# Designing a Minibinder for a Priestia Tetratricopeptide Repeat Protein

How can a small helical protein cover a surface where oily side chains lie among charged ones? Burying nonpolar groups is favorable, but stripping water from a charge is costly unless a partner compensates. That is the problem this site on a tetratricopeptide repeat protein from Priestia poses for a 65-residue minibinder. All structures and binding effects here are computed rather than observed.

Target sequence: MIQIDPEKQVRMEKYKTKSDECFGNNDYETSIDLLVQAWGEIPQPKGLYPDTYNIVRDIIDTFTVIKNYKSAKQWLNHLYTSDFERIDDGEREFLSGTIYYELGELNVAKEFFDIANKKSEGRSFEGQDVKYIKLLKGS

Starting binder: MSTYERLLYRLFEELVENFPPTEASVFYLKKFLDKIKFDADEDFDDELEELEEQLEEFEEEYEEQ

Predicted starting complex, target first:
């Protein structure tokens, strides 16, 4: 079992808690900054630690809330390397697809959506904006 | 080679360049390479061989410490 240094663990948890509070108050930029600080407490290789995937996903999601897709895109690499146990569920491919879609890179988005659909058997698209599934199924 | 396969290849190379040469890093890279092999098409074999060589070199750096 891989454990973070106790002092770093405490700081990471404090940053995560404060970030949740900021997010709940619609202070998304502070929320992101605190999540980045939490992420910074995790040593390399970060993908071996259980908190990494959720922290990176939350960073990406919060950038998406404020429609900063360029910044969200910069975090996709960290998402892919953050948890090899979840690499088969299609979530990171779906998120990648949505970000490339919003940036106008539709051919790339379609590639990621194809993979997300295969891995999730369509579940990634449930409850999401229909434009994403329309791109996947369009010609 | 698809955009997805290029992403996986580049991510592996980035990790090899930036990870400390520790037992934990070697373990992670082996797991990641196994996943790349699972997701890749048969036309990715040359790239997989290159990644395996990079992992071997990384592992040698760890063992020399």
């Amino acid at each position: 079992m891989i454990q973070i240094d106790p002092e770093k663990q405490v700081r990471m948890e404090k940053y995560k808690t404060k970030s949740d509070e900021c997010f709940g108050n619609n202070d998304y930029e502070t929320s992101i900054d605190l999540l980045v600080q939490a992420w910074g407490e995790i040593p390399q290789p970060k993908g071996l630690y259980p908190d990494t995937y959720n922290i990176v996903r939350d960073i990406i999601d919060t950038f998406t809330v404020i429609k900063n897709y360029k910044s969200a895109k910069q975090w996709l690499n960290h998402l892919y390397t953050s948890d090899f146990e979840r690499i088969d569920d299609g979530e990171r491919e779906f998120l990648s697809g949505t970000i490339y879609y919003e940036l106008g890179e539709l051919n790339v988005a379609k590639e990621f959506f194809d993979i997300a659909n295969k891995k999730s058997e369509g579940r990634s698209f449930e409850g999401q904006d229909v434009k994403y599934i329309k791109l996947l199924k369009g010609s | 080679m698809s955009t997805y396969e290029r992403l996986l290849y580049r991510l592996f190379e980035e990790l090899v360049e930036n990870f400390p040469p520790t037992e934990a890093s070697v373990f992670y890279l082996k797991k990641f390479l196994d996943k790349i092999k699972f997701d890749a098409d048969e036309d990715f074999d040359d790239e997989l061989e290159e990644l395996e060589e990079q992992l071997e070199e990384f592992e040698e750096e760890y063992e020399e410490q």

Each mutant is made from, and compared with, the parent sequence, meaning the best design so far. Changes always refer to the binder.

## 1. Y4E+K31F

Should I prioritize Y4E+K31F when choosing which binders to make?

Result: No, deprioritize it; predicted binding falls. The mutant puts an acid in place of an aromatic ring in binder helix 1, and a ring in place of a positive charge in helix 2. Neither it nor the parent sequence can be placed reliably on the target, so contacts cannot explain the decline, and neither change can be blamed alone.

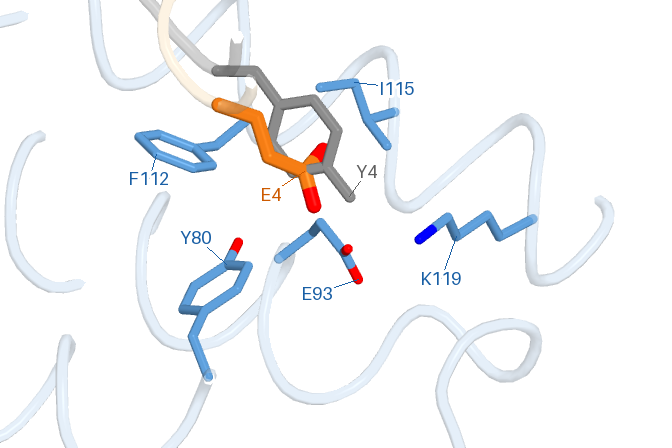
Y4E is shown with the old side chain in gray, the new one in orange, and target Y80, E93, F112, I115 and K119 in blue. In every panel, a dashed line is a polar contact in that particular model; the text counts only contacts that most of the models share.

## 2. T3A

How would you describe the impact of T3A on binding?

Result: Negligible, according to the prediction. Alanine removes a hydroxyl and a methyl group from binder helix 1. The binding arrangement remains uncertain, so this says little about what threonine could contribute. The starting binder remains the parent sequence.

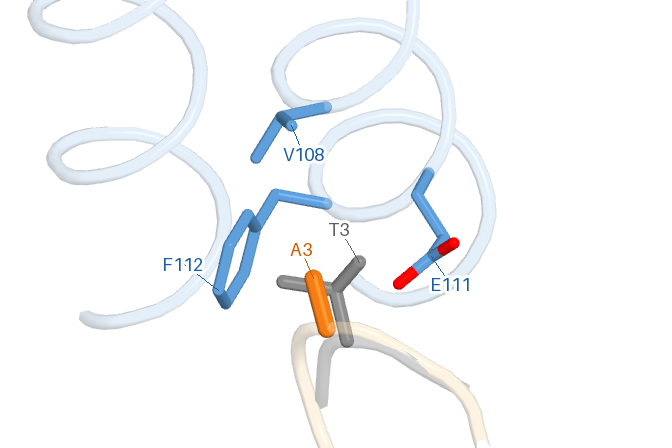
T3A is shown with target V108, E111 and F112.

## 3. L7M+K35F

Does L7M+K35F strengthen, weaken or preserve binding, by your best estimate?

Result: It strengthens binding, by this computed estimate. The binder now takes a well-defined position. Its M7, in helix 1, rests against target Y80, while its F35, in helix 2, meets target Y80, F84 and I87.

A phenyl ring plausibly suits this nonpolar patch better than a charged lysine, and flexible methionine can mold itself to an aromatic face. Their contributions cannot be separated here. Both changes enter the parent sequence.

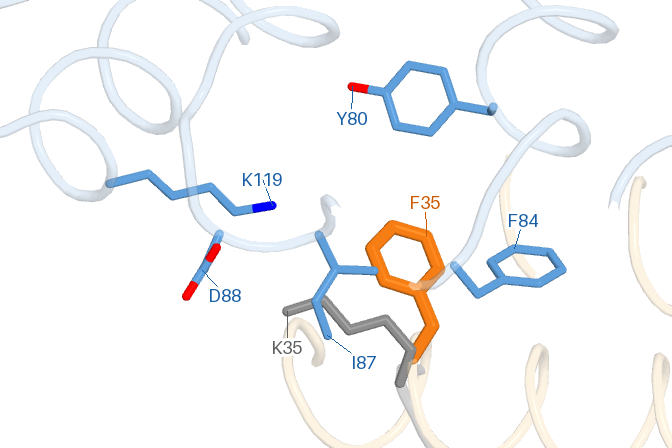
K35F is shown with target Y80, F84, I87, D88 and K119.

## 4. S2Y

Should S2Y be a priority for making?

Result: No; binding is predicted to fall. Binder S2, in a loop near the start of the chain, hydrogen-bonds to target E111, whereas tyrosine finds no lasting partner. Binder F35 also loses target Y80, and binder F38 loses target I87 and D88. The bulky ring may put its hydroxyl out of reach of the acid and shift the binder. Serine stays.

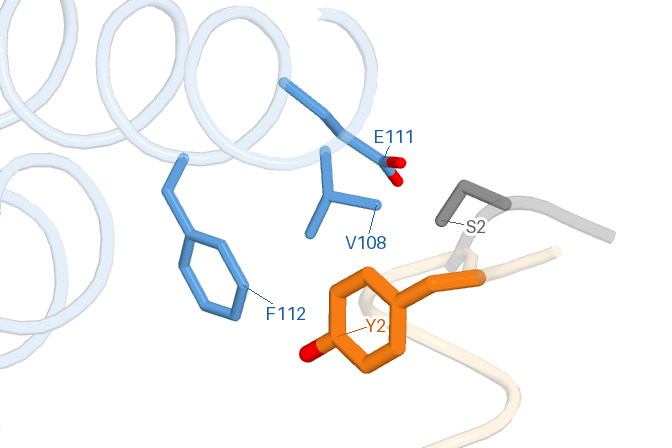
S2Y is shown with target V108, E111 and F112, with the old binder overlaid on the new pose.

## 5. D39E

What impact would you expect D39E to have on binding?

Result: Strongly positive, according to the prediction. Either acid at this position in binder helix 2 forms a salt bridge with target K119 and lies near the like charge of target E93. Elsewhere, binder F35 loses contact with target Y80, and binder F38 with target D88.

These contacts do not explain such a large gain. Glutamate's extra methylene might allow a better salt-bridge geometry. D39E joins the parent sequence.

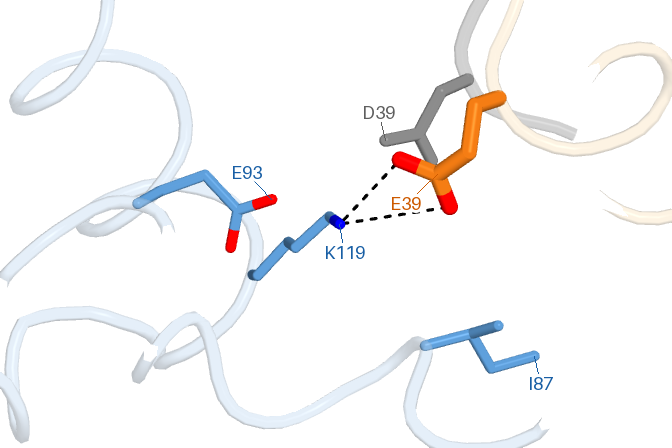
D39E is shown with target I87, E93 and K119.

## 6. F32Y

Would you estimate that F32Y strengthens, weakens or preserves binding?

Result: It greatly weakens predicted binding. Binder F32, in helix 2, lies against target T81 and F84, and tyrosine keeps only the F84 contact. The added hydroxyl may crowd a snug space or become buried without a hydrogen-bond partner. Phenylalanine is kept.

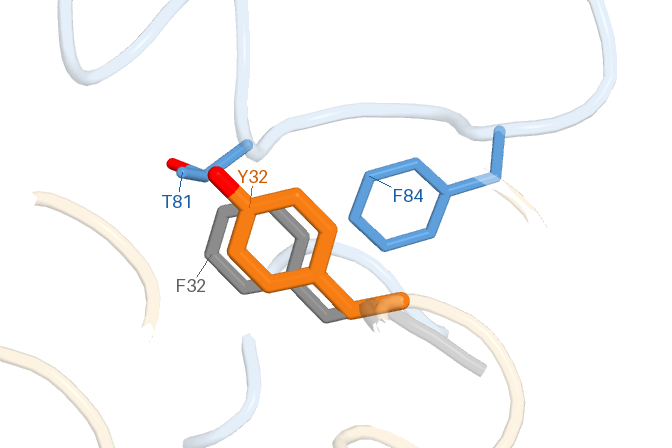
F32Y is shown with target T81 and F84.

## 7. M7V

Should I move M7V up the queue of binders to make?

Result: No, move it down; predicted binding falls sharply. Methionine reaches from binder helix 1 to target Y80, while valine only grazes target N77. Valine is probably too short to reach the ring, and its branching near the backbone is also less favorable in a helix. Methionine stays.

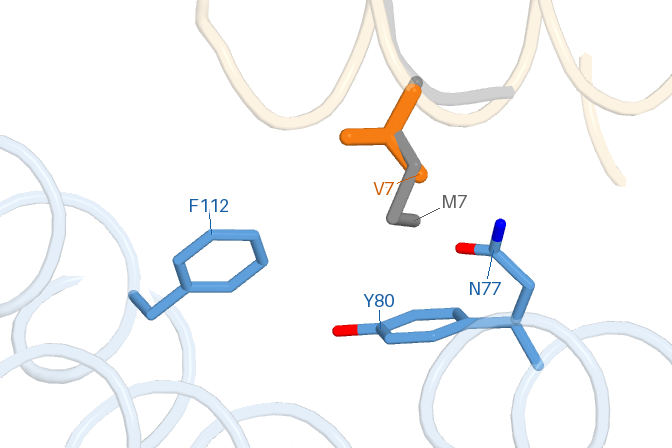
M7V is shown with target N77, Y80 and F112.

## 8. F27Y

How would you describe the effect of F27Y on binding?

Result: Negative, as modelled. Both rings sit against target L48 from binder helix 2, so the contacts offer no clear cause. A polar hydroxyl may be less welcome beside leucine's hydrocarbon side chain. The change is dropped.

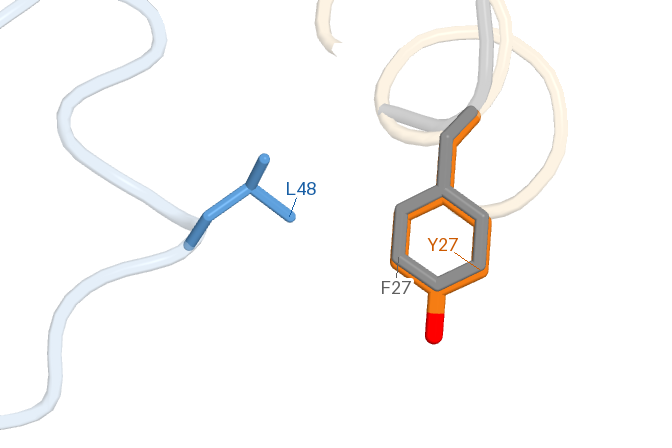
F27Y is shown with target L48.

## 9. L15V+F38N

Could you estimate whether L15V+F38N strengthens, weakens or preserves binding?

Result: It weakens binding greatly, by this computed estimate. In helix 1, binder L15 only brushes target T81, and valine loses even that. In helix 2, binder F38 covers target I87, but asparagine makes no stable contact. Binder F35 also loses target I87, and binder E39 comes near the like charge of target D88.

Uncovering target I87 is a plausible cause, although the paired changes prevent a firm assignment. Neither is kept.

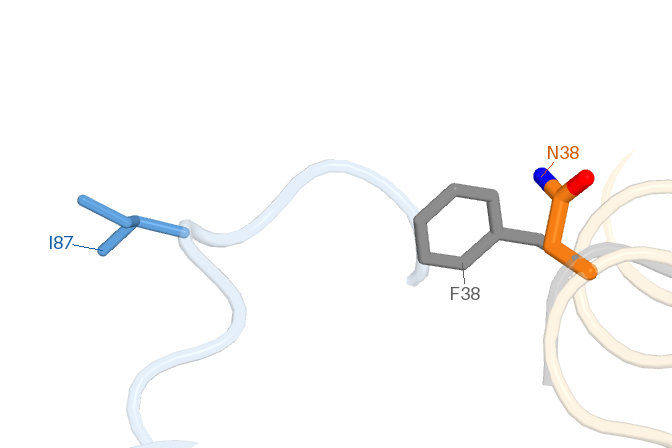
F38N is shown with target I87.

## 10. S25F

Should I prioritize S25F?

Result: There is no particular reason to; predicted binding is about the same. Binder S25, in helix 2, lightly touches target P45, while phenylalanine lies against target Q44 and P45. More contact need not help, perhaps because much of the ring remains exposed beside this target loop. Serine stays.

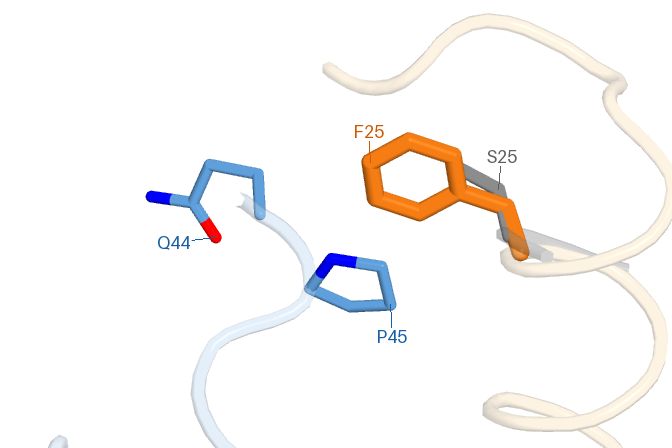
S25F is shown with target Q44 and P45.

## 11. T3I+S25M

What is the likely impact of T3I+S25M on binding?

Result: Negligible, as computed. In binder helix 1, isoleucine keeps the backbone hydrogen bond to target E111 but trades threonine's side-chain bond for packing against target V108 and E111. In helix 2, binder M25 settles against target P45, which serine only brushed, while binder F19 loses its contact with that proline. Gains and losses may cancel. The parent sequence is unchanged.

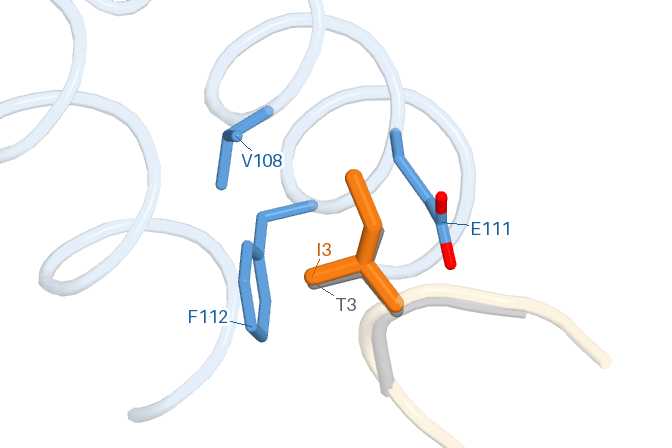
T3I is shown with target V108, E111 and F112.

## 12. R6I+Y28F

Is R6I+Y28F expected to strengthen, weaken or preserve binding?

Result: It is expected to weaken it. Binder position 6, in helix 1, has no persistent target contact with either side chain. Binder Y28, in helix 2, nestles among target P45, G47, L48 and F84 and hydrogen-bonds to the backbone of target T81. Phenylalanine keeps that packing and also rests on T81, but cannot form the bond. Binder F35 regains target Y80.

The missing hydrogen bond is a likely cause, though removing arginine could affect the binder's helix or charge. Both changes are dropped.

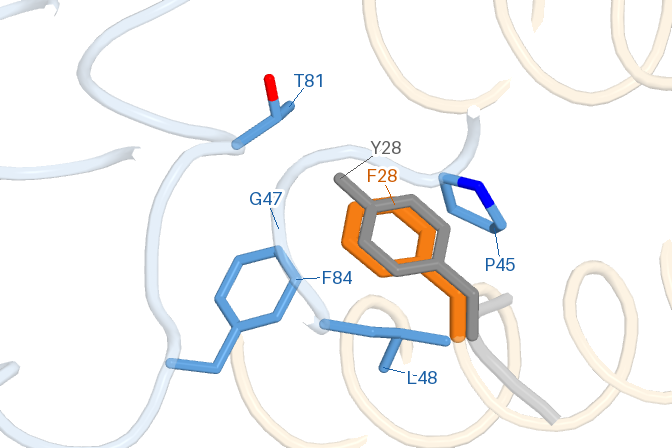
Y28F is shown with target P45, G47, L48, T81 and F84.

## 13. F35I

Does F35I deserve priority among binders to make?

Result: No; predicted binding drops steeply. Isoleucine still meets target F84 and I87 from binder helix 2, but neighboring binder F38 loses I87. Binder M7 and L15 gain packing on target F112 and T81, respectively, and binder E39 is no longer close to target E93. These scattered shifts suggest that the flat ring seats the binder in a way the smaller, branched side chain cannot. Phenylalanine stays.

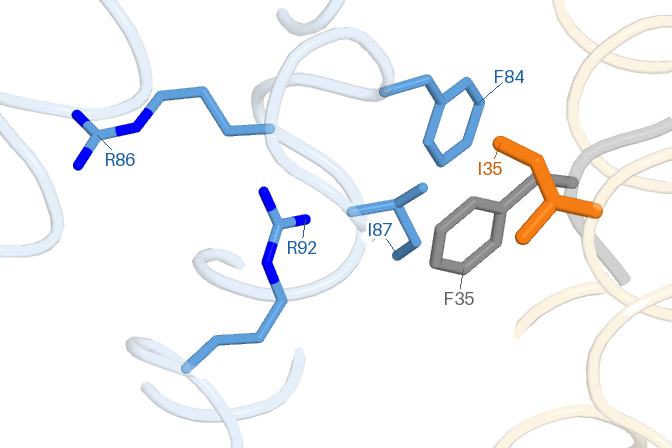
F35I is shown with target F84, R86, I87 and R92.

## 14. Y4K

How would you describe the impact of Y4K on binding?

Result: Positive, according to the prediction. Binder Y4, in helix 1, contacts target Y80, F112 and I115 and hydrogen-bonds to target E93. Lysine gives up I115, keeps both aromatic contacts and forms a salt bridge with E93. Binder T3 also gains packing on target V108 and F112, and binder L8 on target Y80.

Lysine's hydrocarbon stem and charged tip seem to suit this mixed surface, despite the nearby positive charge of target K119. A preference for positive charge would also fit the decline with Y4E+K31F, though that mutant does not isolate it. Y4K joins the parent sequence.

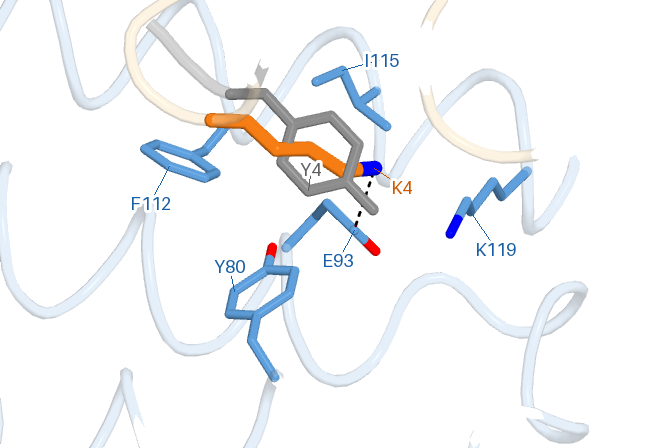
Y4K is shown with target Y80, E93, F112, I115 and K119.

## 15. L11I

By your best estimate, does L11I strengthen, weaken or preserve binding?

Result: It roughly preserves predicted binding. Both isomers rest against target N77 and T81 from binder helix 1, suggesting some tolerance of shape here. Binder A24 loses target P45 and binder K31 loses target F84, with little apparent cost. Leucine is retained.

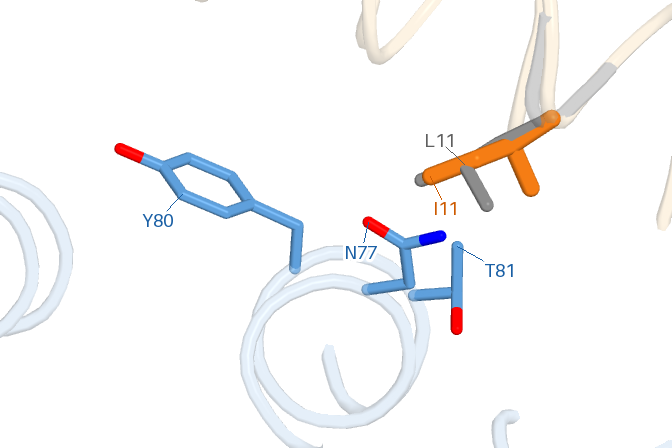
L11I is shown with target N77, Y80 and T81.

## 16. F38I+E39L

Should I favor F38I+E39L when choosing what to make?

Result: No; binding is predicted to fall a long way. In binder helix 2, I38 only skims target I87, which phenylalanine covered. Binder L39 escapes the like charge of target E93 but forfeits the salt bridge to target K119, making only glancing contact with that lysine and target Y80. Either loss could matter, and neither change is kept.

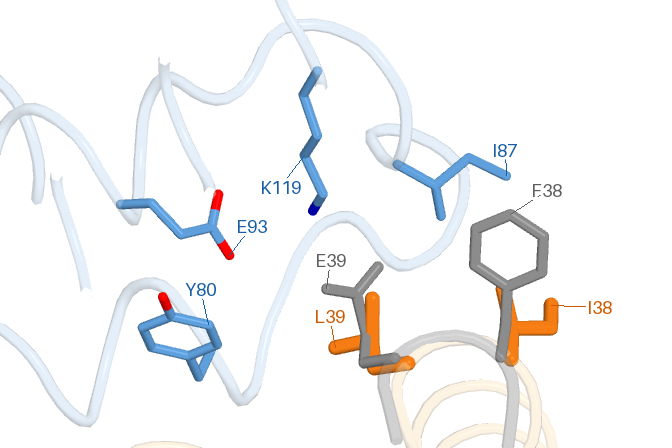
F38I+E39L is shown with target Y80, I87, E93 and K119.

## 17. Y28K

What effect would you expect Y28K to have on binding?

Result: Strongly negative, as modelled. Tyrosine in binder helix 2 engages target P45, G47, L48 and F84, along with the backbone of target T81. With lysine, the binder can no longer be placed reliably. A flexible, charged chain probably cannot replace a broad ring in these largely nonpolar surroundings. Tyrosine stays.

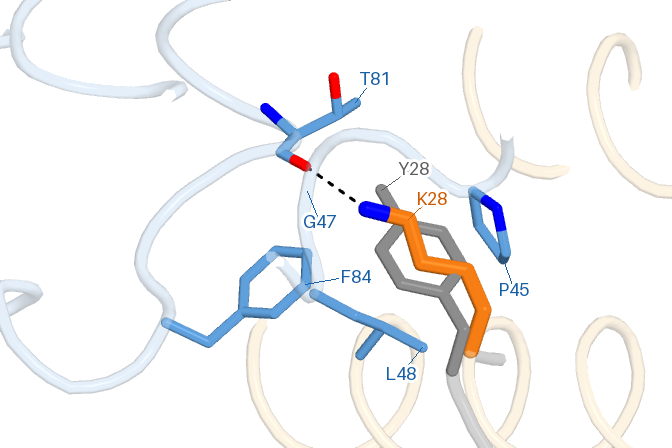
Y28K is shown with target P45, G47, L48, T81 and F84.

## The final design

The best design carries Y4K+L7M+K35F+D39E. It is predicted to bind far better than the starting binder, and its interface is modelled with confidence.

Final sequence: MSTKERMLYRLFEELVENFPPTEASVFYLKKFLDFIKFEADEDFDDELEELEEQLEEFEEEYEEQ

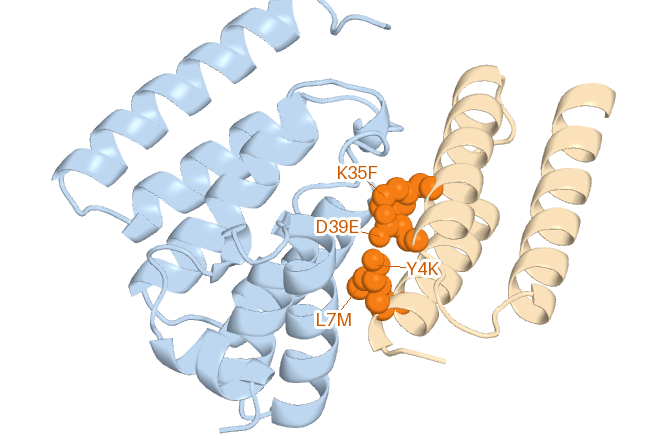
The final complex is shown with the target in pale blue, the binder in pale orange, and side chains that differ from the start as orange spheres.

## What this target wants from a binder

On binder helix 2, the predictions favor aromatic rings. Binder F27 covers target L48, while binder F32, F35 and F38 spread across target Y80, T81, F84 and I87, with F35 also reaching target R92. Tyrosine is favored at binder position 28, where its hydroxyl has a backbone partner, and glutamate is much preferred to aspartate at position 39, opposite target K119.

In and just before binder helix 1, they favor serine at position 2 to bond with target E111, lysine at 4 to pair with target E93, and a long, flexible methionine at 7 against target Y80. Binder position 11 accepts leucine or isoleucine, and extra bulk at position 25 in helix 2 brings no predicted benefit.

The predictions argue against adding hydroxyls at binder positions 27 and 32, placing tyrosine at 2, shortening 7 to valine, or giving up the rings at 28 and 35. The ring at 38 also looks worth keeping, though that evidence comes only from paired changes.